Minibinder designs against XBOS34

The target is XBOS34, an E3 ubiquitin-protein ligase from flowering plants. Its site combines helical surfaces, short strands and a cysteine-bearing loop.

Target sequence: MARLHQRMNSMQMTLEACMDMQLELQRSVRQEVSAALNWQSRLAEYFVPDESNLKYVRNGVCCLCRDAKIDSLLYRCGHMCACSKCAQKLLEGRVKCPMCRAPVIEVTPAYSIQ

Starting 76-residue binder: GPLPYGESAFDRALDFLRRALEKIKDRNSPAYKIAEAEFNLISLIRSGKRPLLNGEIILNADADGKFHPIRIERPQ

Co-folded model of the target and the binder:
């Protein structure tokens, strides 16, 4: 009993430390590459997605119902642009992703870590 | 002609990580090793060879093409 409890606590602490380090390194990698590529200036000239969907998604709001918070990930494209209810309707109706028009194969609850 | 497709969020993340791996000079650095592991993970998820797992944190692109971590909450 005590040894199993110690192992479970140790594994949980290790997982939490890995998660924190992964978060910090993902932010560091993003910052380094963005600076090196001057990403903002070079991307200004490329295609802009549908503006009505973009304004809701930028504010963390489902682009379909325009009311609920985005809390789902569309598989296989990886976009987060809809609440779980609307995303499920996309999946059931075989409707493509509103952001990239890729087929929606699966819907998974997810949230952004700020 | 065919309808235009926007770039998928996973493909944008893979392109970002590929460029990071090309720019980080020290291939033994923690940044390089984590970027490489993340690239391989997202590649397997994108291709369908690995499922999204509950509680894992992966790199994702937002609507502006900026990257941040997301947490997967799959019911079990």

All structures and binding effects here are computed, and none is measured. At the start, binder Ala9 and Phe10 lie against the target's Arg76–His79 loop, binder strand 2 pairs with target Tyr111 and Ile113, and binder Phe16 rests on the helix around target Val33. Every swap is in the binder, and each design is made from and compared with the baseline, the best design so far.

Design 1. Gly6 to Ala with Ala63 to Phe is strongly disfavored by the calculation. Both sit in loops, where Gly6 grazes target Cys100 and Ala63 packs on target Val57. The variant has no reliable placement on the target, so contacts cannot show which enlargement is responsible. The starting design remains the baseline.

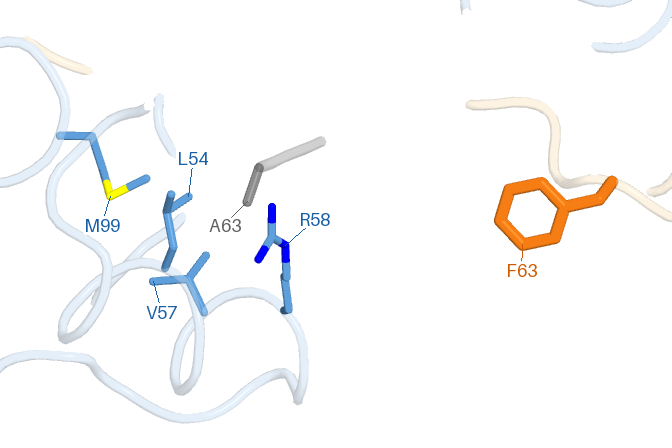
Ala63 to Phe, overlaid on the earlier pose near target Leu54, Val57, Arg58 and Met99, with the old side chain gray, the new one orange and target residues blue. Throughout, dashed lines are the polar contacts of just the one model drawn; the discussion ignores those that don't recur across predictions.

Design 2. With Ser8 to Pro and His68 to Arg, the modelled interface improves. Pro8 keeps the serine's contact with target Cys77 and adds Cys100, and its ring may stiffen the loop before helix 1. On strand 2, His68 only brushes target Ser112, whereas the longer arginine hydrogen-bonds to target Gln114. Either could help, and both enter the baseline.

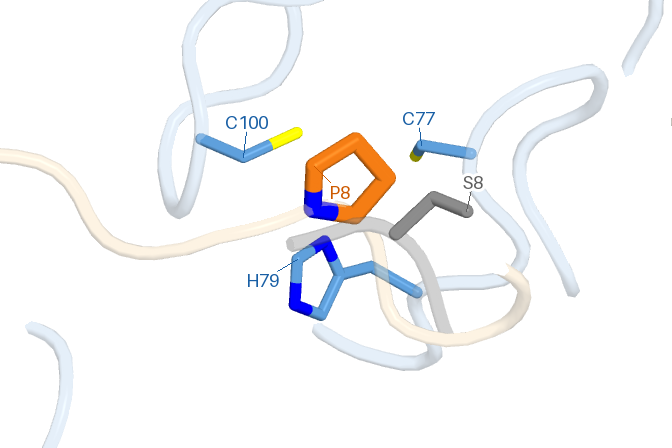
Ser8 to Pro beside target Cys77, His79 and Cys100.

Design 3. Glu7 to Gly plus Ala63 to Gln underperforms in silico. Gln63 reaches target Leu54 as well as Val57, but brings a polar amide to hydrophobic partners. Gly7 gives up a faint contact with target Phe47 and may loosen its loop, while binder Tyr5 leaves target Arg101. Neither swap is kept.

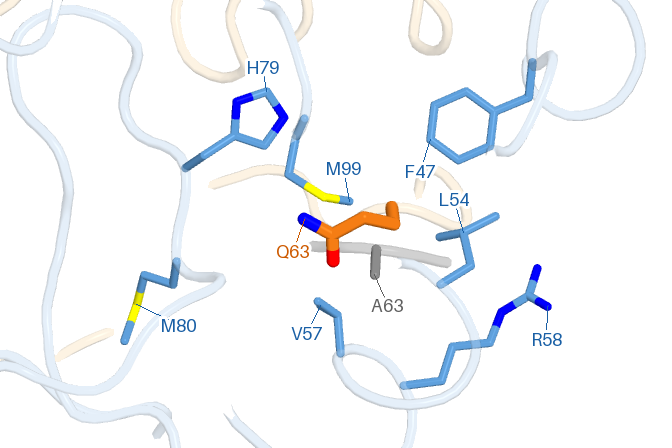
Ala63 to Gln among target Leu54, Val57, Arg58 and Met99.

Design 4. Ile34 to Val and Ala35 to Phe leave the computed outcome essentially unchanged. Both helix 2 positions lose touch with the target, 34 with Leu25 and Val29, and 35 with the Val33 it barely reaches. Helix 1 also loses packing on target Val33 and Leu37, suggesting that these helical contacts contribute little. The baseline stands.

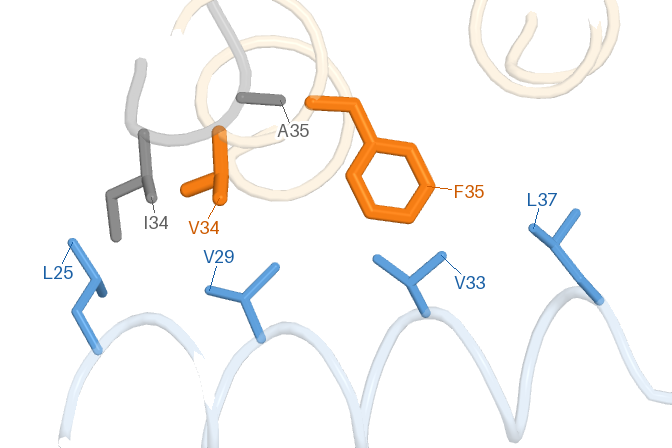
Ile34 to Val and Ala35 to Phe near target Leu25, Val29 and Val33.

Design 5. Gly6 to Ala, Asp15 to Glu, Ile34 to Ala and Ile70 to Val are together computed to be favorable. Ala6 stays at the edge of target Met99 and Cys100, and position 15, in helix 1, has no steady partner before or after. Ala34 drops its packing on target Leu25 and Val29, and Val70, on strand 2, retains only target Met80, losing Leu73 and Ser112. The binder shifts, and its Tyr5 gains a backbone hydrogen bond to target His79. Smaller side chains may permit better seating, but no swap is isolated. All four carry forward.

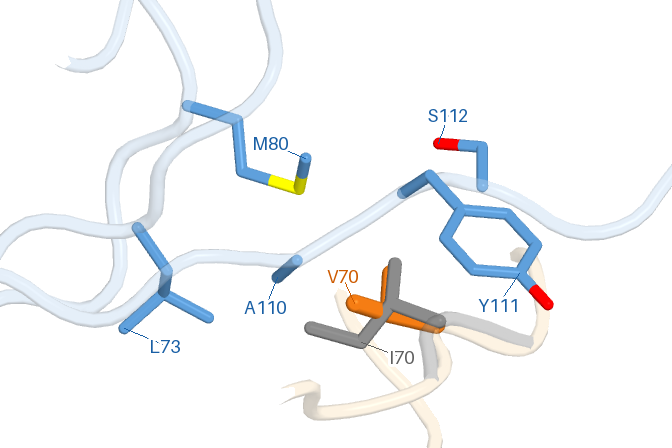
Ile70 to Val near target Leu73, Met80 and Ser112, with the old binder overlaid on the new pose.

Design 6. The modelled interface deteriorates with Ile45 to Val and Arg46 to Lys, both in helix 2. Valine keeps the backbone hydrogen bond to target Tyr75 but no longer packs on it. Lysine withdraws from target Arg76, giving up packing along with a like-charge approach. The pose moves, and binder Phe10 loses target Leu73. Lost packing probably outweighs any relief from repulsion, and the pair is dropped.

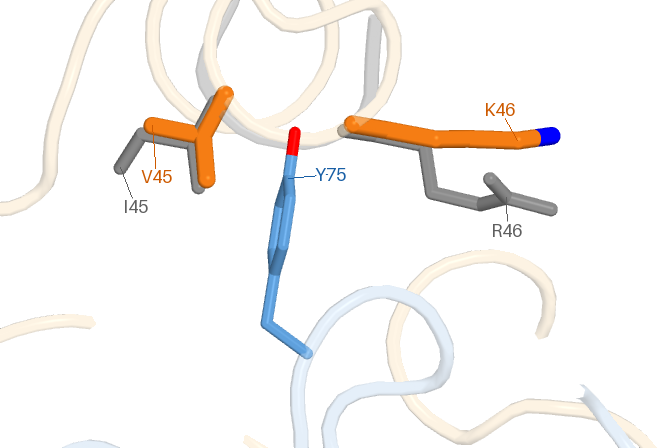
Ile45 to Val and Arg46 to Lys by target Tyr75, with the old binder overlaid on the new pose.

Design 7. Pro4 to Ala, Phe16 to Ile, Ile72 to Thr and Glu73 to Arg are predicted to destabilize the complex severely. In the baseline, Phe16 packs on target Met21, Gln22 and Leu25, and loop residue Glu73 bonds backbone to backbone with target Pro109. Pro4 and Ile72 make only glancing contacts. No dependable pose emerges to separate the effects, and none is retained.

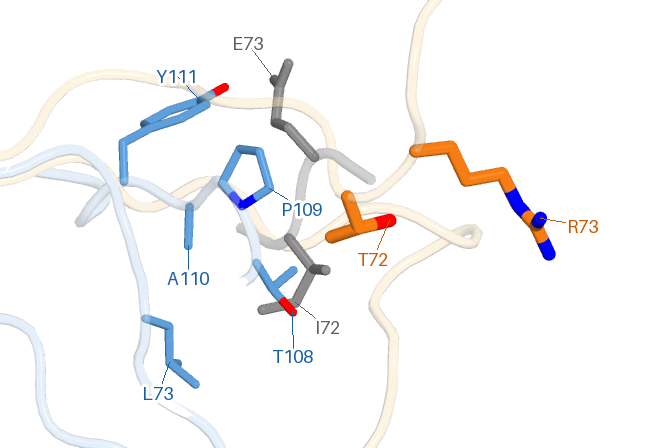
Glu73 to Arg and Ile72 to Thr, overlaid on the earlier pose near target Thr108, Pro109 and Tyr111.

Design 8. Ala63 to Phe with Asp64 to Asn outperforms the baseline in silico. Where alanine reaches only target Val57 and Arg58, the aromatic ring packs on target Leu54, Val57, His79, Cys81 and Met99, and a backbone hydrogen bond links the residue to Arg58. Asn64 trades a salt bridge with that arginine for packing. Filling this largely hydrophobic pocket plausibly drives the gain, although design 1 shows that Phe63 does not suit every background. Both swaps join the baseline.

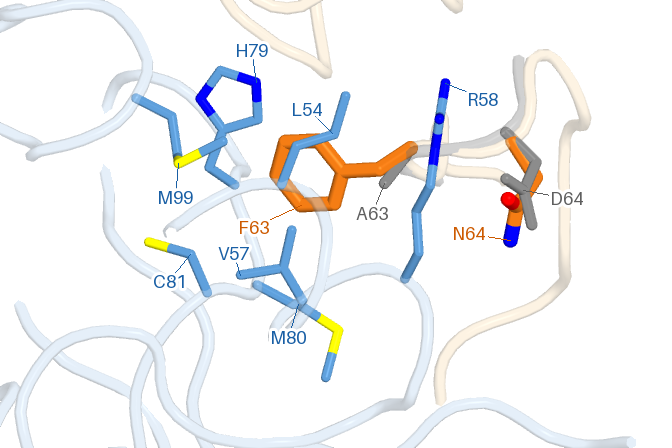
Ala63 to Phe and Asp64 to Asn among target Leu54, Val57, Arg58 and Met99, with the old binder overlaid on the new pose.

Design 9. Ala31 to Leu, Ala34 to Ile, Glu38 to Ser and Arg74 to Tyr are computed to be highly unfavorable. The three helix 2 residues only skim the target in the baseline, but loop residue Arg74 forms a salt bridge with target Glu106, which tyrosine cannot replace. That loss may matter, though the variant's position is too uncertain to tell. The set is discarded.

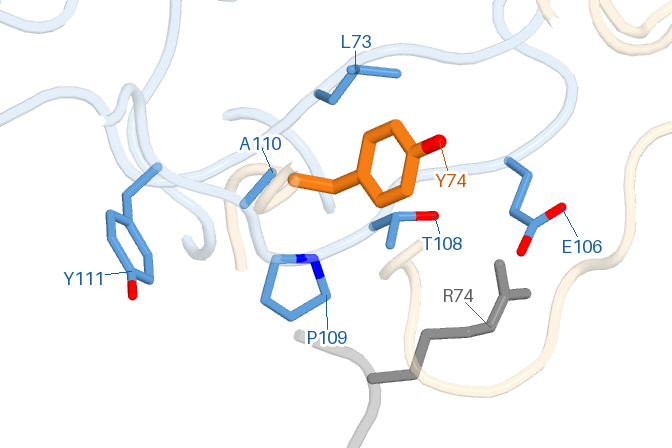
Arg74 to Tyr, overlaid on the earlier pose near target Glu106 and Thr108.

Design 10. The calculation heavily disfavors Phe10 to Leu, Phe16 to Ala, Leu59 to Met and Phe63 to Gly. Baseline Phe10 covers target Leu73 and Tyr75 through Gly78, Phe16 lies on target Val33, and Leu59 hardly reaches target Gln26. Removing three rings, including the one in the pocket at target Leu54, probably costs too much buried surface. No credible pose remains, and the baseline is unchanged.

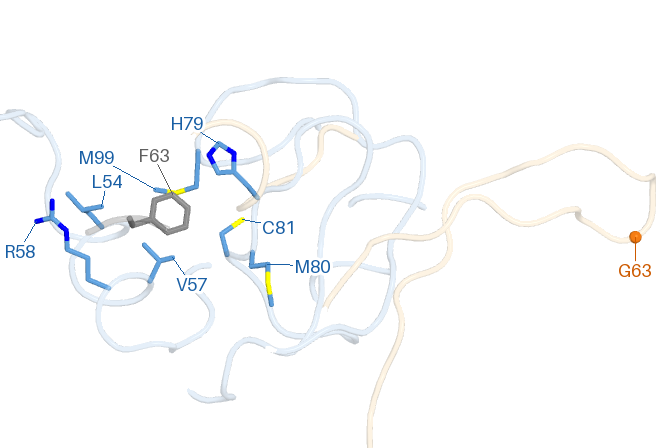
Phe63 to Gly, overlaid on the earlier pose among target Leu54, Val57, His79 and Met99.

Design 11. Ser47 to Ala with Ile58 to Leu underperforms badly in silico. Ser47, in helix 2, only grazes target Arg76, and Ile58, on strand 1, grazes target Gln26 and Leu73. Such light contacts do not explain why the variant finds no settled pose. It is set aside.

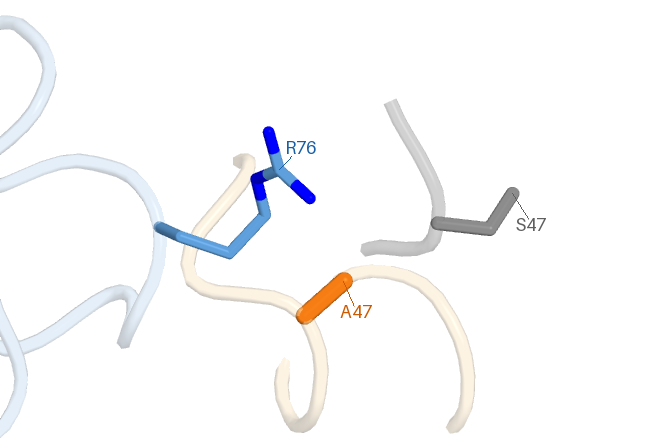
Ser47 to Ala, overlaid on the earlier pose beside target Arg76.

Design 12. With Phe10 to Tyr and Ala34 to Val, the modelled interface deteriorates sharply, and no trustworthy pose results. Ala34 is marginal to target Leu25, whereas Phe10 is closely packed on the loop around target Cys77. An added hydroxyl may find neither room nor a partner there, though valine could also contribute. Neither stays.

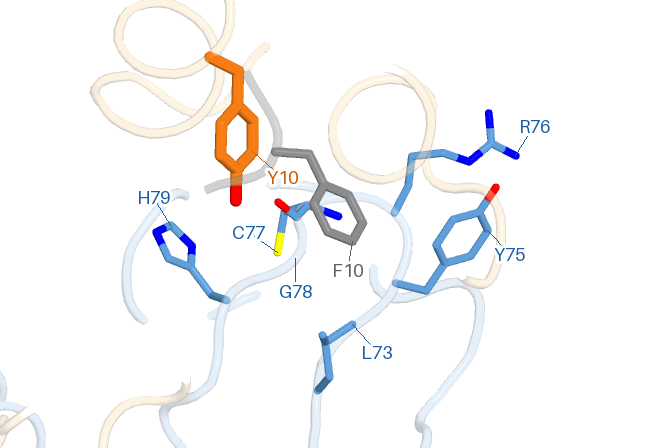
Phe10 to Tyr, overlaid on the earlier pose against target Leu73 and Tyr75 through His79.

Design 13. Glu7 to Asn with Ser47 to Ala is computed to be roughly neutral. Asn7 loses the backbone hydrogen bond to target His79, and Ala47 brushes target Tyr75 instead of Arg76. Binder Ile45 and Arg46 lose packing, perhaps offset by new contacts with target Met21 and Arg58. Since Ala47 is tolerated here, Ile58 to Leu is the likelier problem in design 11. The baseline holds.

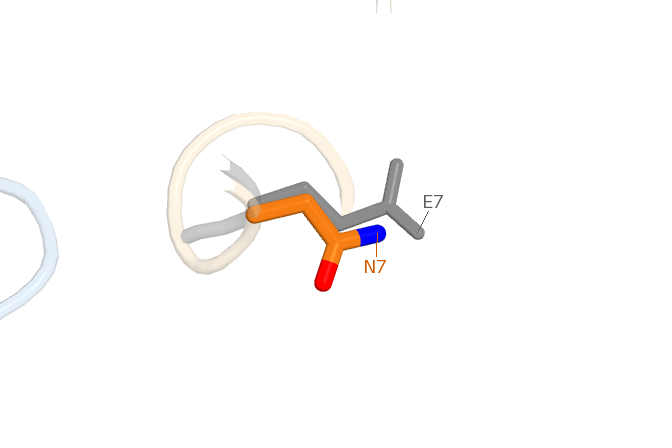
Glu7 to Asn, with the old binder overlaid on the new pose and no target residue close enough to draw.

Design 14. Arg19 to Trp and Ile72 to Trp are predicted to destabilize the complex greatly. Arg19, in helix 1, packs on target Leu37, while Ile72, on strand 2, lightly touches target Leu73 and Thr108 through Ala110. Bulky indoles may crowd these places, but there is no reliable pose to confirm it. Both are dropped.

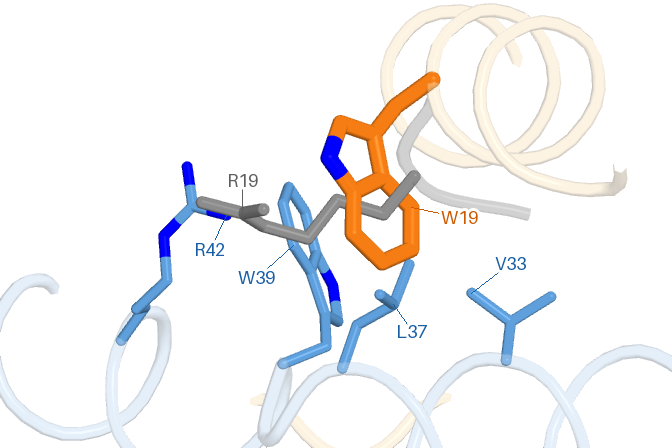
Arg19 to Trp near target Val33, Leu37, Trp39 and Arg42.

Design 15. Ala34 to Ile with Asn64 to Asp is strongly disfavored by the calculation, which yields no convincing pose. Baseline Ala34 skims target Leu25, and Asn64 packs on target Arg58. Both swaps restore starting residues, so any mismatch presumably depends on the changes made since. Notably, design 1 also combines Ile34 and Asp64 with Phe63. Ala34 and Asn64 stay.

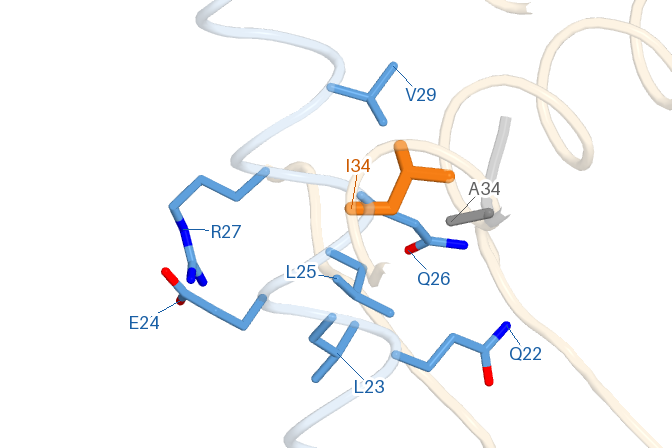
Ala34 to Ile, overlaid on the earlier pose near target Gln22, Leu25, Gln26 and Val29.

Design 16. Phe10 to Tyr with Leu59 to Tyr is computed to be very unfavorable, again without a dependable pose. Leu59, on strand 1, scarcely meets target Gln26. The echo of design 12 casts suspicion on a hydroxyl at position 10, against the target's Cys77 loop, although that swap is never tested alone. The baseline is kept.

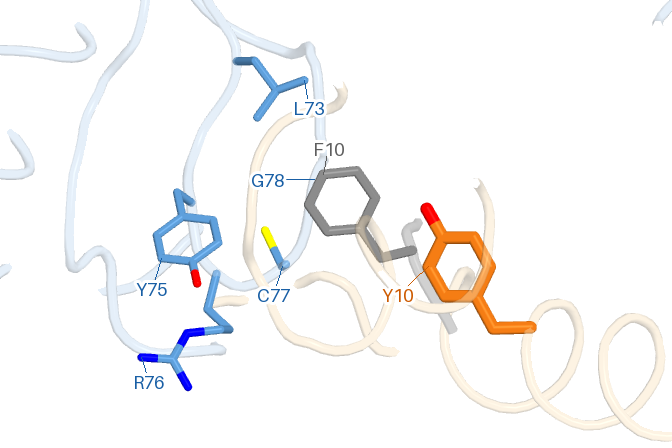
Phe10 to Tyr, overlaid on the earlier pose against target Leu73 and Tyr75 through Gly78.

Design 17. Ala35 to Trp plus Arg71 to Tyr underperforms in silico. Tyr71 preserves the arginine's backbone pairing with target Tyr111 and its packing on Tyr111 and Ile113, while Trp35 loses the alanine's faint contact with target Val29. The cost may lie in a shift of the binder, which takes its Phe10 off target Arg76 and its Ile45 off target Tyr75. The pair is not adopted.

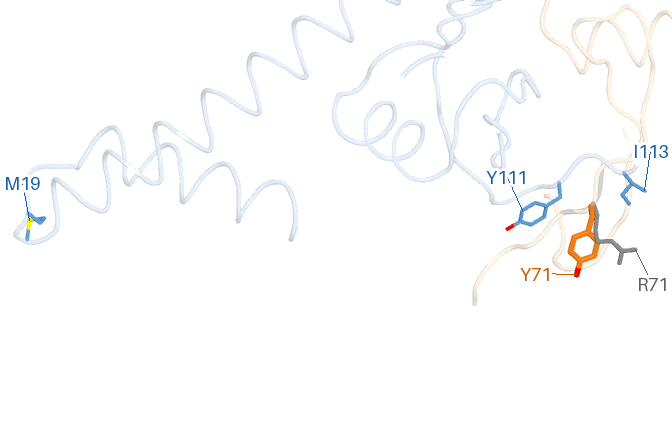
Arg71 to Tyr near target Met19, Tyr111 and Ile113.

Design 18. The modelled interface deteriorates markedly with Ala6 to Asp and Glu73 to Asn. Asp6 leaves target Met99 and Cys100, a surface probably ill suited to charge. Asn73 loses the backbone bond to target Pro109 and most packing on Pro109 and Tyr111. As the pose changes, binder Arg46 and Gly48 also release target Arg76 and Tyr75. Neither swap is kept.

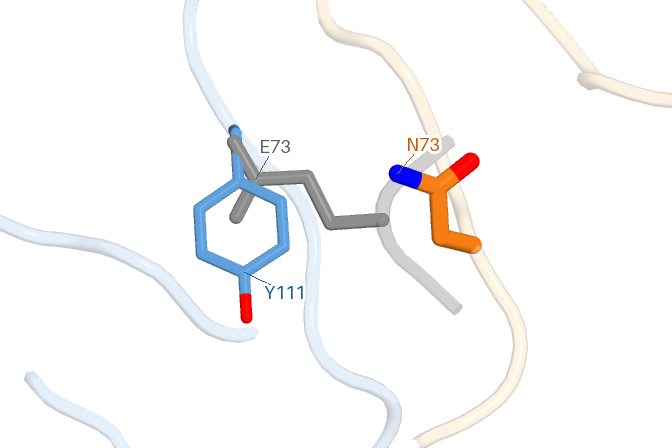
Glu73 to Asn beside target Tyr111, with the old binder overlaid on the new pose.

Design 8 is the best overall, carrying the swaps from designs 2 and 5 along with its own. It far outperforms the start in silico, and its interface is predicted with confidence.

Final binder: GPLPYAEPAFDRALEFLRRALEKIKDRNSPAYKAAEAEFNLISLIRSGKRPLLNGEIILNADFNGKFRPVRIERPQ

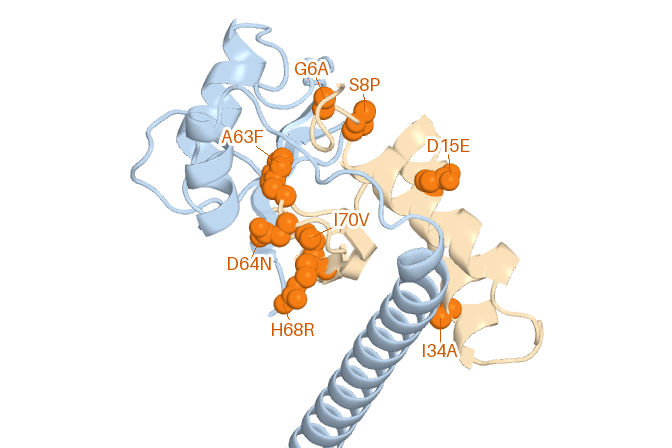
The final complex, with the target pale blue, the binder pale orange and side chains that differ from the start as orange spheres.

The predictions favor two aromatic anchors on the binder: Phe10, bonded with Ala9 to the backbone of target Cys77, and Phe63, in the pocket of target Leu54, Val57 and Met99. Phe63 is favored alongside neutral Asn64 and small Ala34. Binder Pro8 suits the target's cysteine loop, and Ile45 supplies hydrophobic packing on target Tyr75. Binder Pro69, Arg71 and Glu73 pair through their backbones with target Ile113, Tyr111 and Pro109, with compact Val70 on target Met80 and positive Arg74 facing target Glu106.

The calculations argue against tyrosine at binder position 10, tryptophan at 19 and 72, leucine at 58, a charge at 6, shorter side chains at 45 and 46, and replacing Glu73 or Arg74. Each of these is tested only in combination, so the individual preferences remain inferences.